# Substitutions in a helical minibinder against a DUF503 protein

The target is a bacterial DUF503 domain-containing protein, or possibly one domain of it. The site is a largely hydrophobic face of β-strands, bordered by polar side chains and both ends of the chain.

Target sequence: MQVVACRITLHLADNHTLKGKRQVVQALTARLRNRFNVSVAEVDSHDLWQTATLGLAVVAPDGAQAQRTIEQVVHFIEDSVRGEGEVVDFQTEYMPGVL

Starting binder, 92 residues: SRMEEAMVLLFKVLPLDNQGFANFISALVKEPGKIERFKKVSKVVAKEEPELAKAFLEKLKEHAKEVKDPEEKRKTEQLVSAMESALKEALS

The predicted pose of the binder on its target:
């Protein structure tokens, strides 16, 4: 079992309300859960209209499969938000066999 | 540190997805040595984010009540005990 923690920061340049951000985030997280075997939620920047900070957990049989899932997730997020926003930061941390 | 931040992030995300949480705990207790590794992670999170660790502990306790397999349940209770101990140490 390999566990990877991801923090993903989105900039939503055309969004001007918290309600609008919440709708984008809720739609994106639902699609991520349906498409991938991942846990995902907004974990920071809750009060910002144009910044969404997502936490994502990947649990995979091995590091190679975890890496493939992470790459697919990043591309999916980039494609899903194209025209509304962009990924401005993406940080991954492989737990050292801990979880 | 980045590793400590990642441990905290993991504890924020996993409890928000009930099925993901259950799958994670089940996989954890079935793999040799993972309970001891969880004890180490619990100490870090309890020290850095005690309220987060408390919330995770409550979710873990509720999950343990739902585990039907006796061996898996005993191992899950070991995780509960590890987090309780980590919080007691961190708050003393």

Binder helix 1 lies across the strands, while helices 2 and 3 and the loop between them meet the target's terminal residues, Met1 and Leu99. All structures and binding effects here are computed, not measured, and may be mistaken. Every substitution is in the binder, and each variant is compared with the template, the best design up to that point.

## p.Glu62Ala

The substitution p.Glu62Ala is expected to improve binding, and it enters the template. Position 62 sits in helix 4, where neither side chain keeps contact with the target. Alanine may stabilize the helix, but the interface offers no direct explanation.

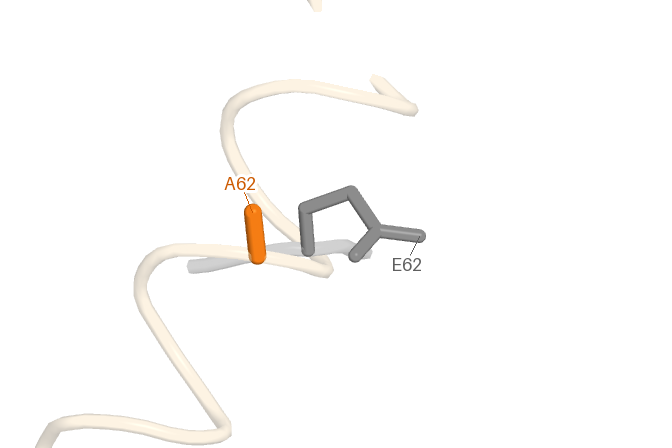
The p.Glu62Ala site, with the old side chain gray and the new one orange; target residues, blue in other close-ups, are too distant to appear. These views use one predicted model apiece and draw its polar contacts as dashes; the text goes by what most predictions agree on, which may be fewer bonds.

## p.Lys34Gly

The p.Lys34Gly variant is likely to bind about as well as the template, which stays unchanged. In helix 3, Lys34 touches target Met1 and Leu99 and hydrogen-bonds to the Leu99 backbone. Glycine gives all this up, so these contacts seem to bring little net benefit.

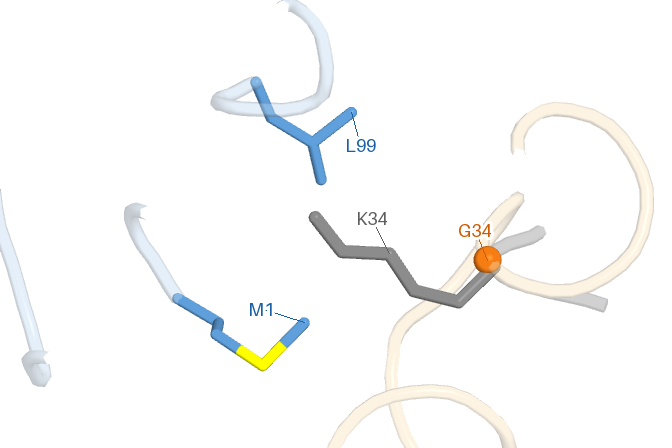
The p.Lys34Gly substitution beside target Met1 and Leu99.

## p.Asp17Glu/p.Glu31Lys

Swapping in p.Asp17Glu/p.Glu31Lys is predicted to leave a much weaker binder. Both are loop positions: Asp17 rests against target Ser39, and Glu31 hydrogen-bonds to the backbone of target Met1. With one side chain lengthened and the other reversed in charge, the binder cannot be placed reliably. The two effects cannot be separated, and neither change is kept.

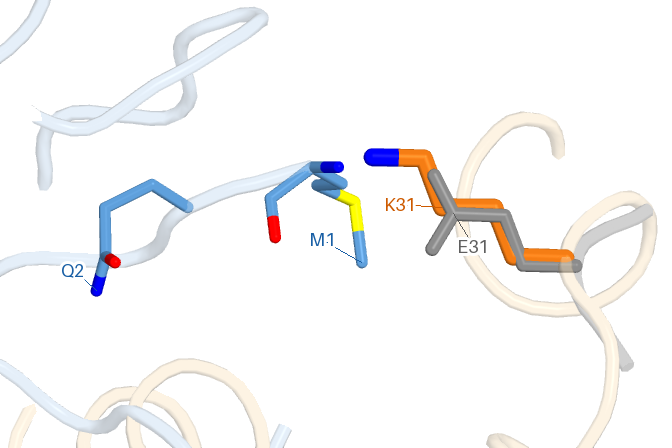
The p.Glu31Lys substitution, overlaid on the template's pose near target Met1 and Gln2.

## p.Phe24Leu

Variant p.Phe24Leu brings a large predicted loss of affinity and is dropped. From helix 2, Phe24 spans target Val59 and Leu99, whereas leucine holds only Leu99. The broad ring probably fills the space between strand and tail in a way the smaller side chain cannot.

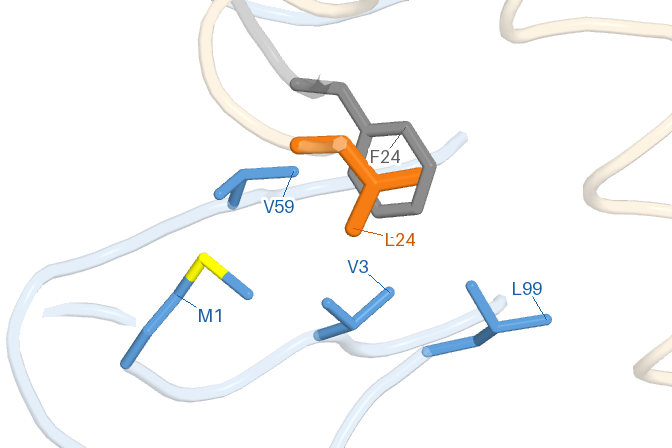
The p.Phe24Leu substitution among target Met1, Val3, Val59 and Leu99.

## p.Arg2Asp

The substitution p.Arg2Asp is expected to weaken binding sharply, so arginine stays. At the start of helix 1, Arg2 forms a salt bridge with target Glu93 and a hydrogen bond to the backbone of target Thr92. The variant has no dependable binding geometry, plausibly because aspartate is shorter and would face a like charge.

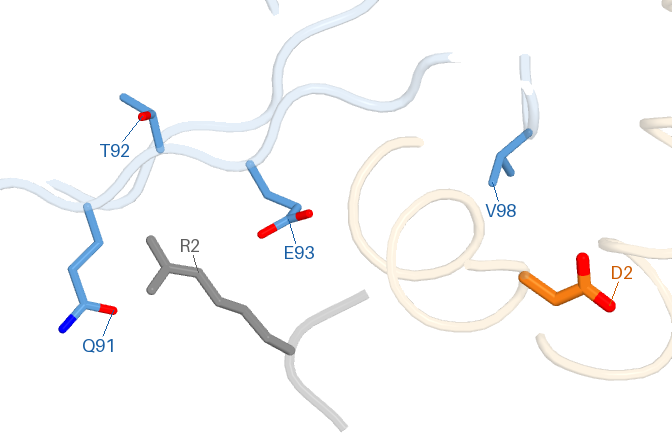
The p.Arg2Asp substitution, overlaid on the template's pose near target Thr92 and Glu93.

## p.Glu31Ala

The p.Glu31Ala variant is predicted to bind less avidly than the template and is set aside. Alanine loses both the packing and the backbone hydrogen bond that glutamate makes with target Met1. Binder Leu28 also leaves Met1, and binder Leu14 leaves target Ala57. A methyl group seems too small to cover the target's N-terminus.

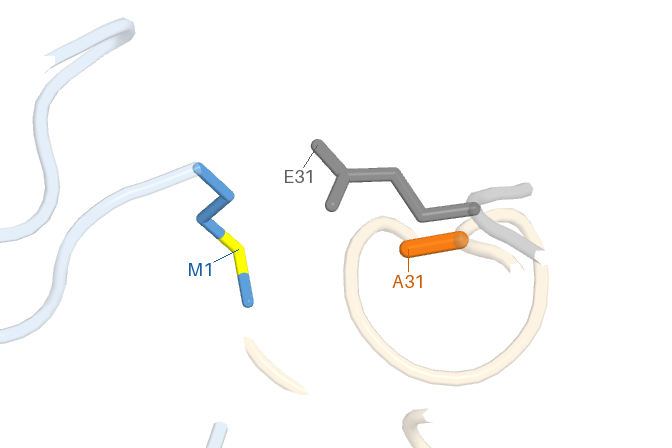
The p.Glu31Ala substitution beside target Met1.

## p.Lys34Met

Introducing p.Lys34Met is predicted to give a weaker binder, so lysine remains. Methionine keeps contact with target Leu99, trades target Met1 for Val98 and loses the backbone hydrogen bond. Glycine loses that bond without apparent cost, so the cause probably lies elsewhere, perhaps in a shift that also separates binder Arg2 from the backbone of target Thr92.

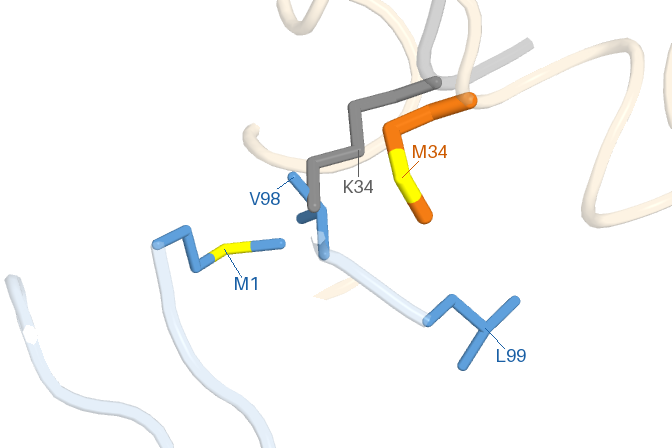
The p.Lys34Met substitution with target Met1, Val98 and Leu99.

## p.Met7Lys

For p.Met7Lys, predicted affinity falls steeply, and the template stands. Met7 in helix 1 lies against target Met95 and Val98, and the variant cannot be positioned with confidence. Lysine is similarly long and flexible, but burying its charge against these nonpolar groups would probably be costly.

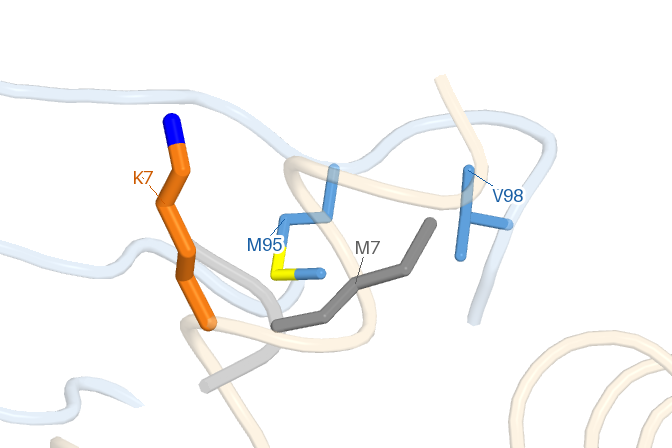
The p.Met7Lys substitution, overlaid on the template's pose beside target Met95 and Val98.

## p.Ala27Val

The substitution p.Ala27Val is expected to weaken binding and is not kept. Ala27 in helix 2 only grazes target Met1. Valine makes fuller contact, but neighboring binder Leu28 loses its own contact with Met1. The β-branched side chain may crowd this corner, and it is also less favorable in a helix.

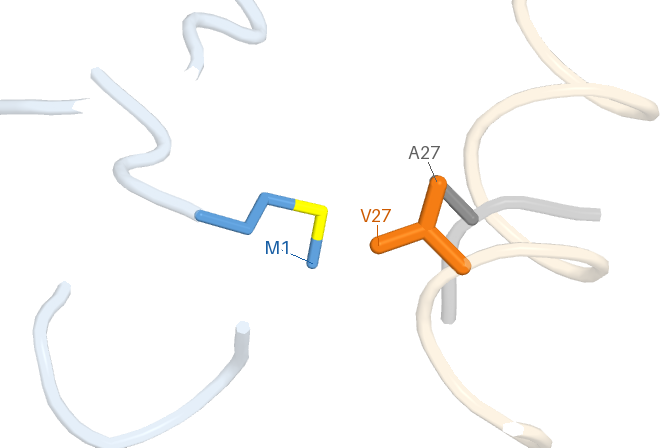
The p.Ala27Val substitution next to target Met1.

## p.Glu31Val/p.Lys39Tyr

The p.Glu31Val/p.Lys39Tyr variant is predicted to bind more avidly than the template and replaces it. Val31 gives up the hydrogen bond to target Met1 but, unlike alanine, still lies against that residue. Position 39 in helix 3 has no lasting target contact before or after.

Elsewhere, binder Asp17 gains a salt bridge to target Arg33 and binder Leu28 reaches target Leu99, while binder Met7 and Leu14 loosen from target Val98 and Ala57, respectively. Nonpolar packing at position 31 is a plausible contributor, but neither substitution is tested alone.

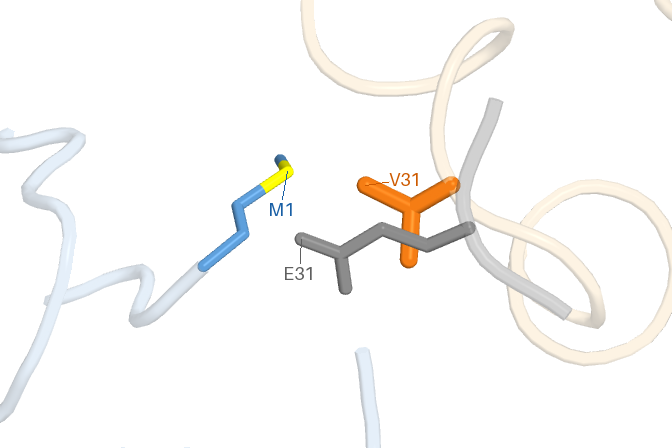
The p.Glu31Val substitution beside target Met1.

## p.Val13Met

Swapping in p.Val13Met is expected to leave a far weaker binder, so valine stays. From helix 1, Val13 nestles against target Ser39, Val40 and Gly55. The variant yields no reliable complex. The glycine probably leaves a shallow hollow that accepts valine but lacks room for methionine.

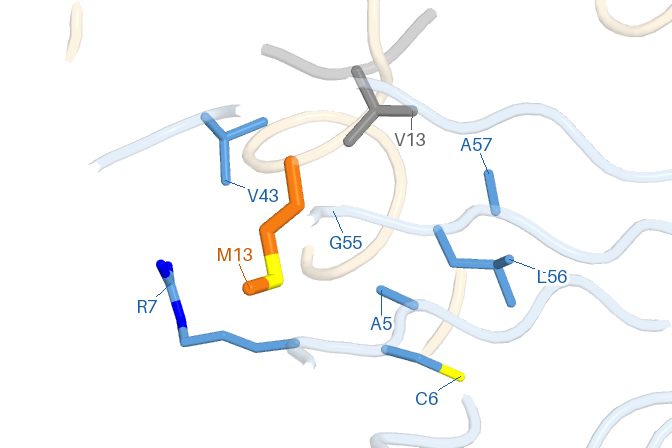
The p.Val13Met substitution, overlaid on the template's pose near target Ala5, Gly55, Leu56 and Ala57.

## p.Ala27Ser

Variant p.Ala27Ser shows a large predicted affinity loss and is discarded. In this template Ala27 sits against target Met1; with serine, the binder's placement becomes uncertain. A poorly solvated hydroxyl or a less stable helix could be responsible. Together with the valine result, this suggests a need for something small, nonpolar and helix-forming.

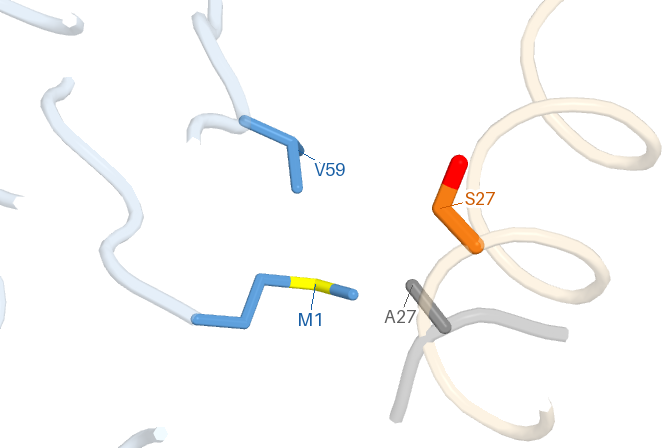
The p.Ala27Ser substitution with target Met1 and Val59.

## p.Arg37Met

The substitution p.Arg37Met is expected to weaken binding greatly and is not adopted. Arg37 in helix 3 runs along target Gly97, Val98 and Leu99. Methionine holds none of them, and binder Phe24 and Leu28 also lose Leu99. Arginine's reach, and perhaps its charge, may keep the target's tail where other side chains can meet it.

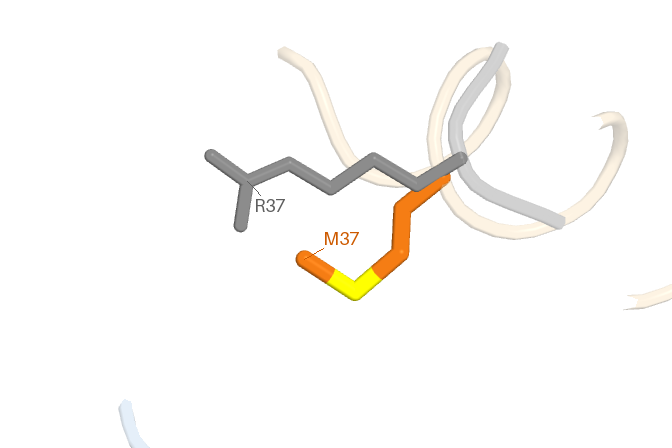
The p.Arg37Met site, with the template overlaid on the variant's pose and no target residue close enough to show.

## p.Leu10Trp

The p.Leu10Trp variant is predicted to bind far less avidly than the template, which is retained. Leu10 meets target Val3 from the middle of helix 1. No trustworthy arrangement emerges with tryptophan, whose bulky indole probably prevents the helix from seating on the strands.

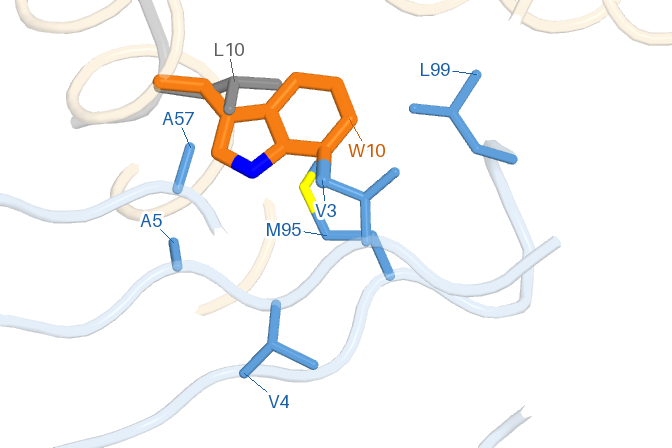
The p.Leu10Trp substitution among target Val3, Ala5, Ala57, Met95 and Leu99.

## p.Leu14Met

Introducing p.Leu14Met is predicted to make a weaker binder, and leucine stays. Either side chain at this helix 1 position only brushes target Ser39 and Ala57, with methionine also skimming Val59. The cost may be indirect: binder Leu16 loses target Ala41, and binder Asp17 loses its packing with target Ser39 and its salt bridge to Arg33.

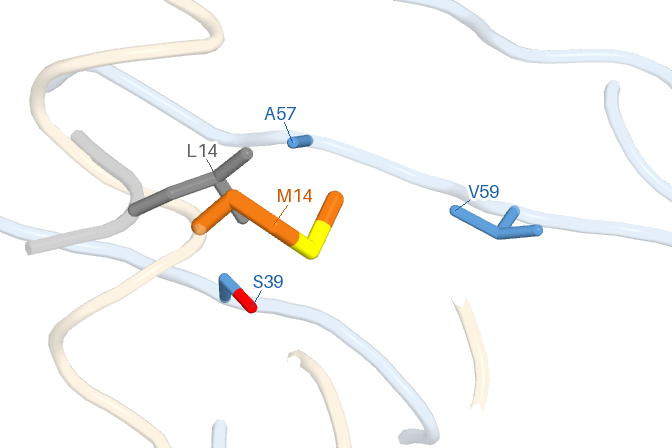
The p.Leu14Met substitution near target Ser39, Ala57 and Val59.

## p.Met3Pro/p.Lys12Asn

Variant p.Met3Pro/p.Lys12Asn carries a large predicted loss of affinity and is dropped. Met3 covers target Glu93, Met95 and Val98, while proline scarcely reaches Glu93. Farther along helix 1, Asn12 preserves lysine's contact with target Val43. The lost packing makes proline the likelier cause, though the pair leaves that unproven.

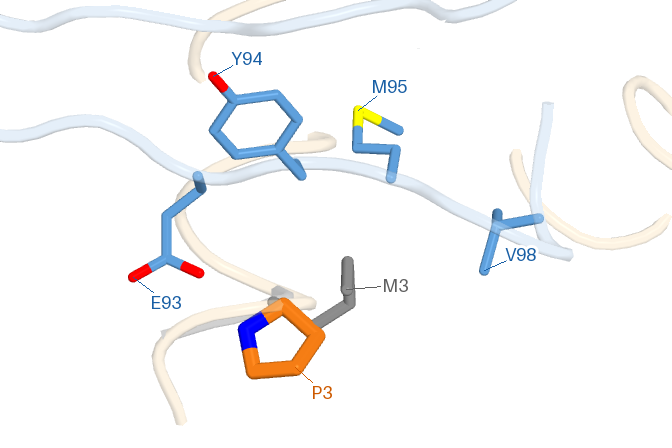
The p.Met3Pro substitution with target Glu93, Tyr94, Met95 and Val98.

## p.Pro15Tyr

The substitution p.Pro15Tyr is expected to improve binding and joins the template. Neither residue steadily touches the target, and binder Leu28 and Phe38 actually lose contact with target Met1 and Leu99, respectively. The contacts therefore do not explain the gain. Replacing proline restores a backbone NH, which may steady the end of helix 1.

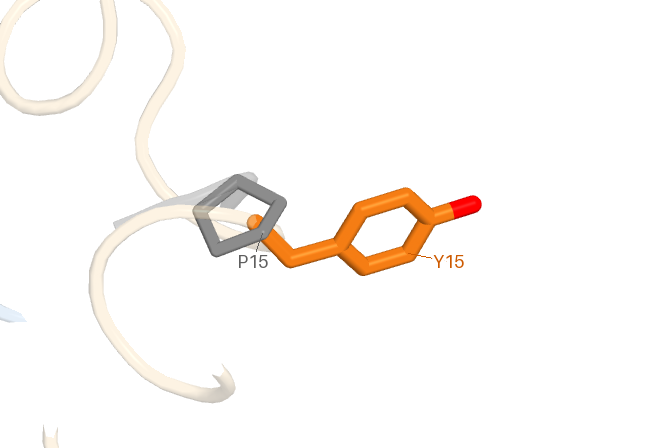
The p.Pro15Tyr site, with no target residue near enough to draw.

## p.Met7Tyr/p.Phe24Met

The p.Met7Tyr/p.Phe24Met variant is predicted to bind much less avidly than the template and is set aside. Tyr7 engages target Met95 and Val98 more fully than methionine now does, but binder Met3 loses Val98. Met24 keeps target Val3 and Val59 while losing Leu99. This echoes the incomplete coverage by leucine at position 24, although tyrosine may share the cost.

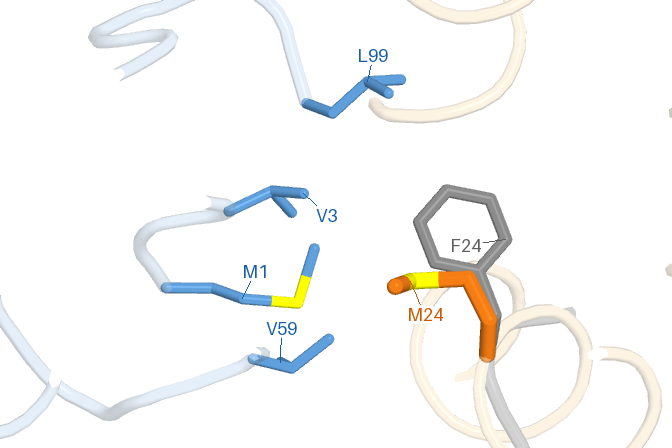
The p.Phe24Met substitution among target Met1, Val3, Val59 and Leu99.

## p.Asp17Trp

Swapping in p.Asp17Trp is predicted to leave a much weaker binder, so aspartate remains. Tryptophan still lies against target Arg33 and Ser39, but forfeits the salt bridge to Arg33 and the hydrogen bond to the backbone of target Val40. At this polar edge, bulk apparently cannot replace charge pairing and hydrogen bonding.

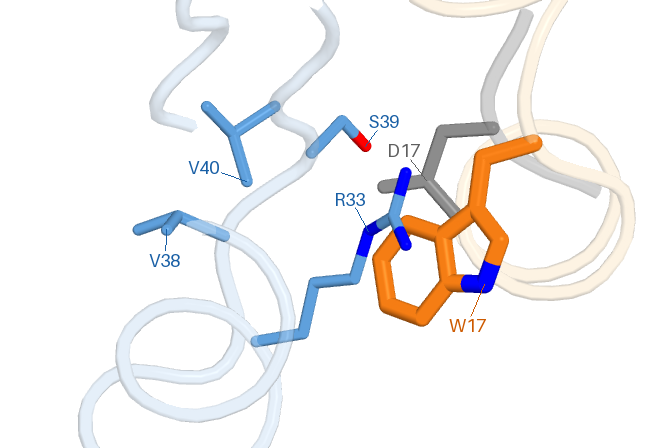
The p.Asp17Trp substitution beside target Arg33, Val38, Ser39 and Val40.

## The resulting design

The best design is p.Pro15Tyr/p.Glu31Val/p.Lys39Tyr/p.Glu62Ala. It is predicted to bind far better than the start, with a confidently modelled interface. Of its four new residues, only Val31 steadily touches the target.

Final sequence: SRMEEAMVLLFKVLYLDNQGFANFISALVKVPGKIERFYKVSKVVAKEEPELAKAFLEKLKAHAKEVKDPEEKRKTEQLVSAMESALKEALS

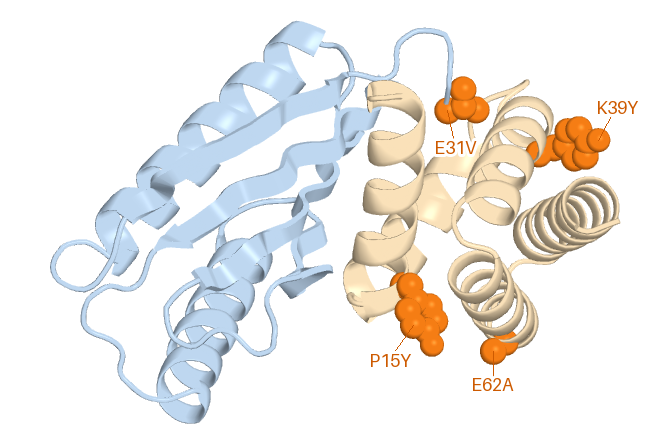
The final complex, with the target pale blue, the binder pale orange and side chains that differ from the start as orange spheres.

## What this target wants

The predictions favor closely fitted aliphatic side chains on the strands: binder Leu10 on target Val3, and binder Val13 over target Gly55. Binder Ala6, Leu9 and Leu16 extend this surface but are untested. Toward the target's C-terminus, they favor binder Met3 and Met7 near target Met95, the binder's Phe24 ring between strands and tail, and binder Arg37 along the tail. Beside target Met1, the preference is for alanine at binder position 27 and, more tentatively, a residue at 31 large enough to make contact.

At the edges, the models favor complementary charges: binder Asp17 for target Arg33, and binder Arg2 near target Glu93, although that salt bridge is seen in an earlier template. Changes to avoid in the binder include extra bulk at 10 or 13, methionine at 14 or 34, lysine at 7, serine or valine at 27, and loss of the ring at 24 or the arginine at 37. Overall, the predictions favor preserving this fitted surface and exploring positions outside it, such as 15 and 62, where the benefit may come from steadier helices.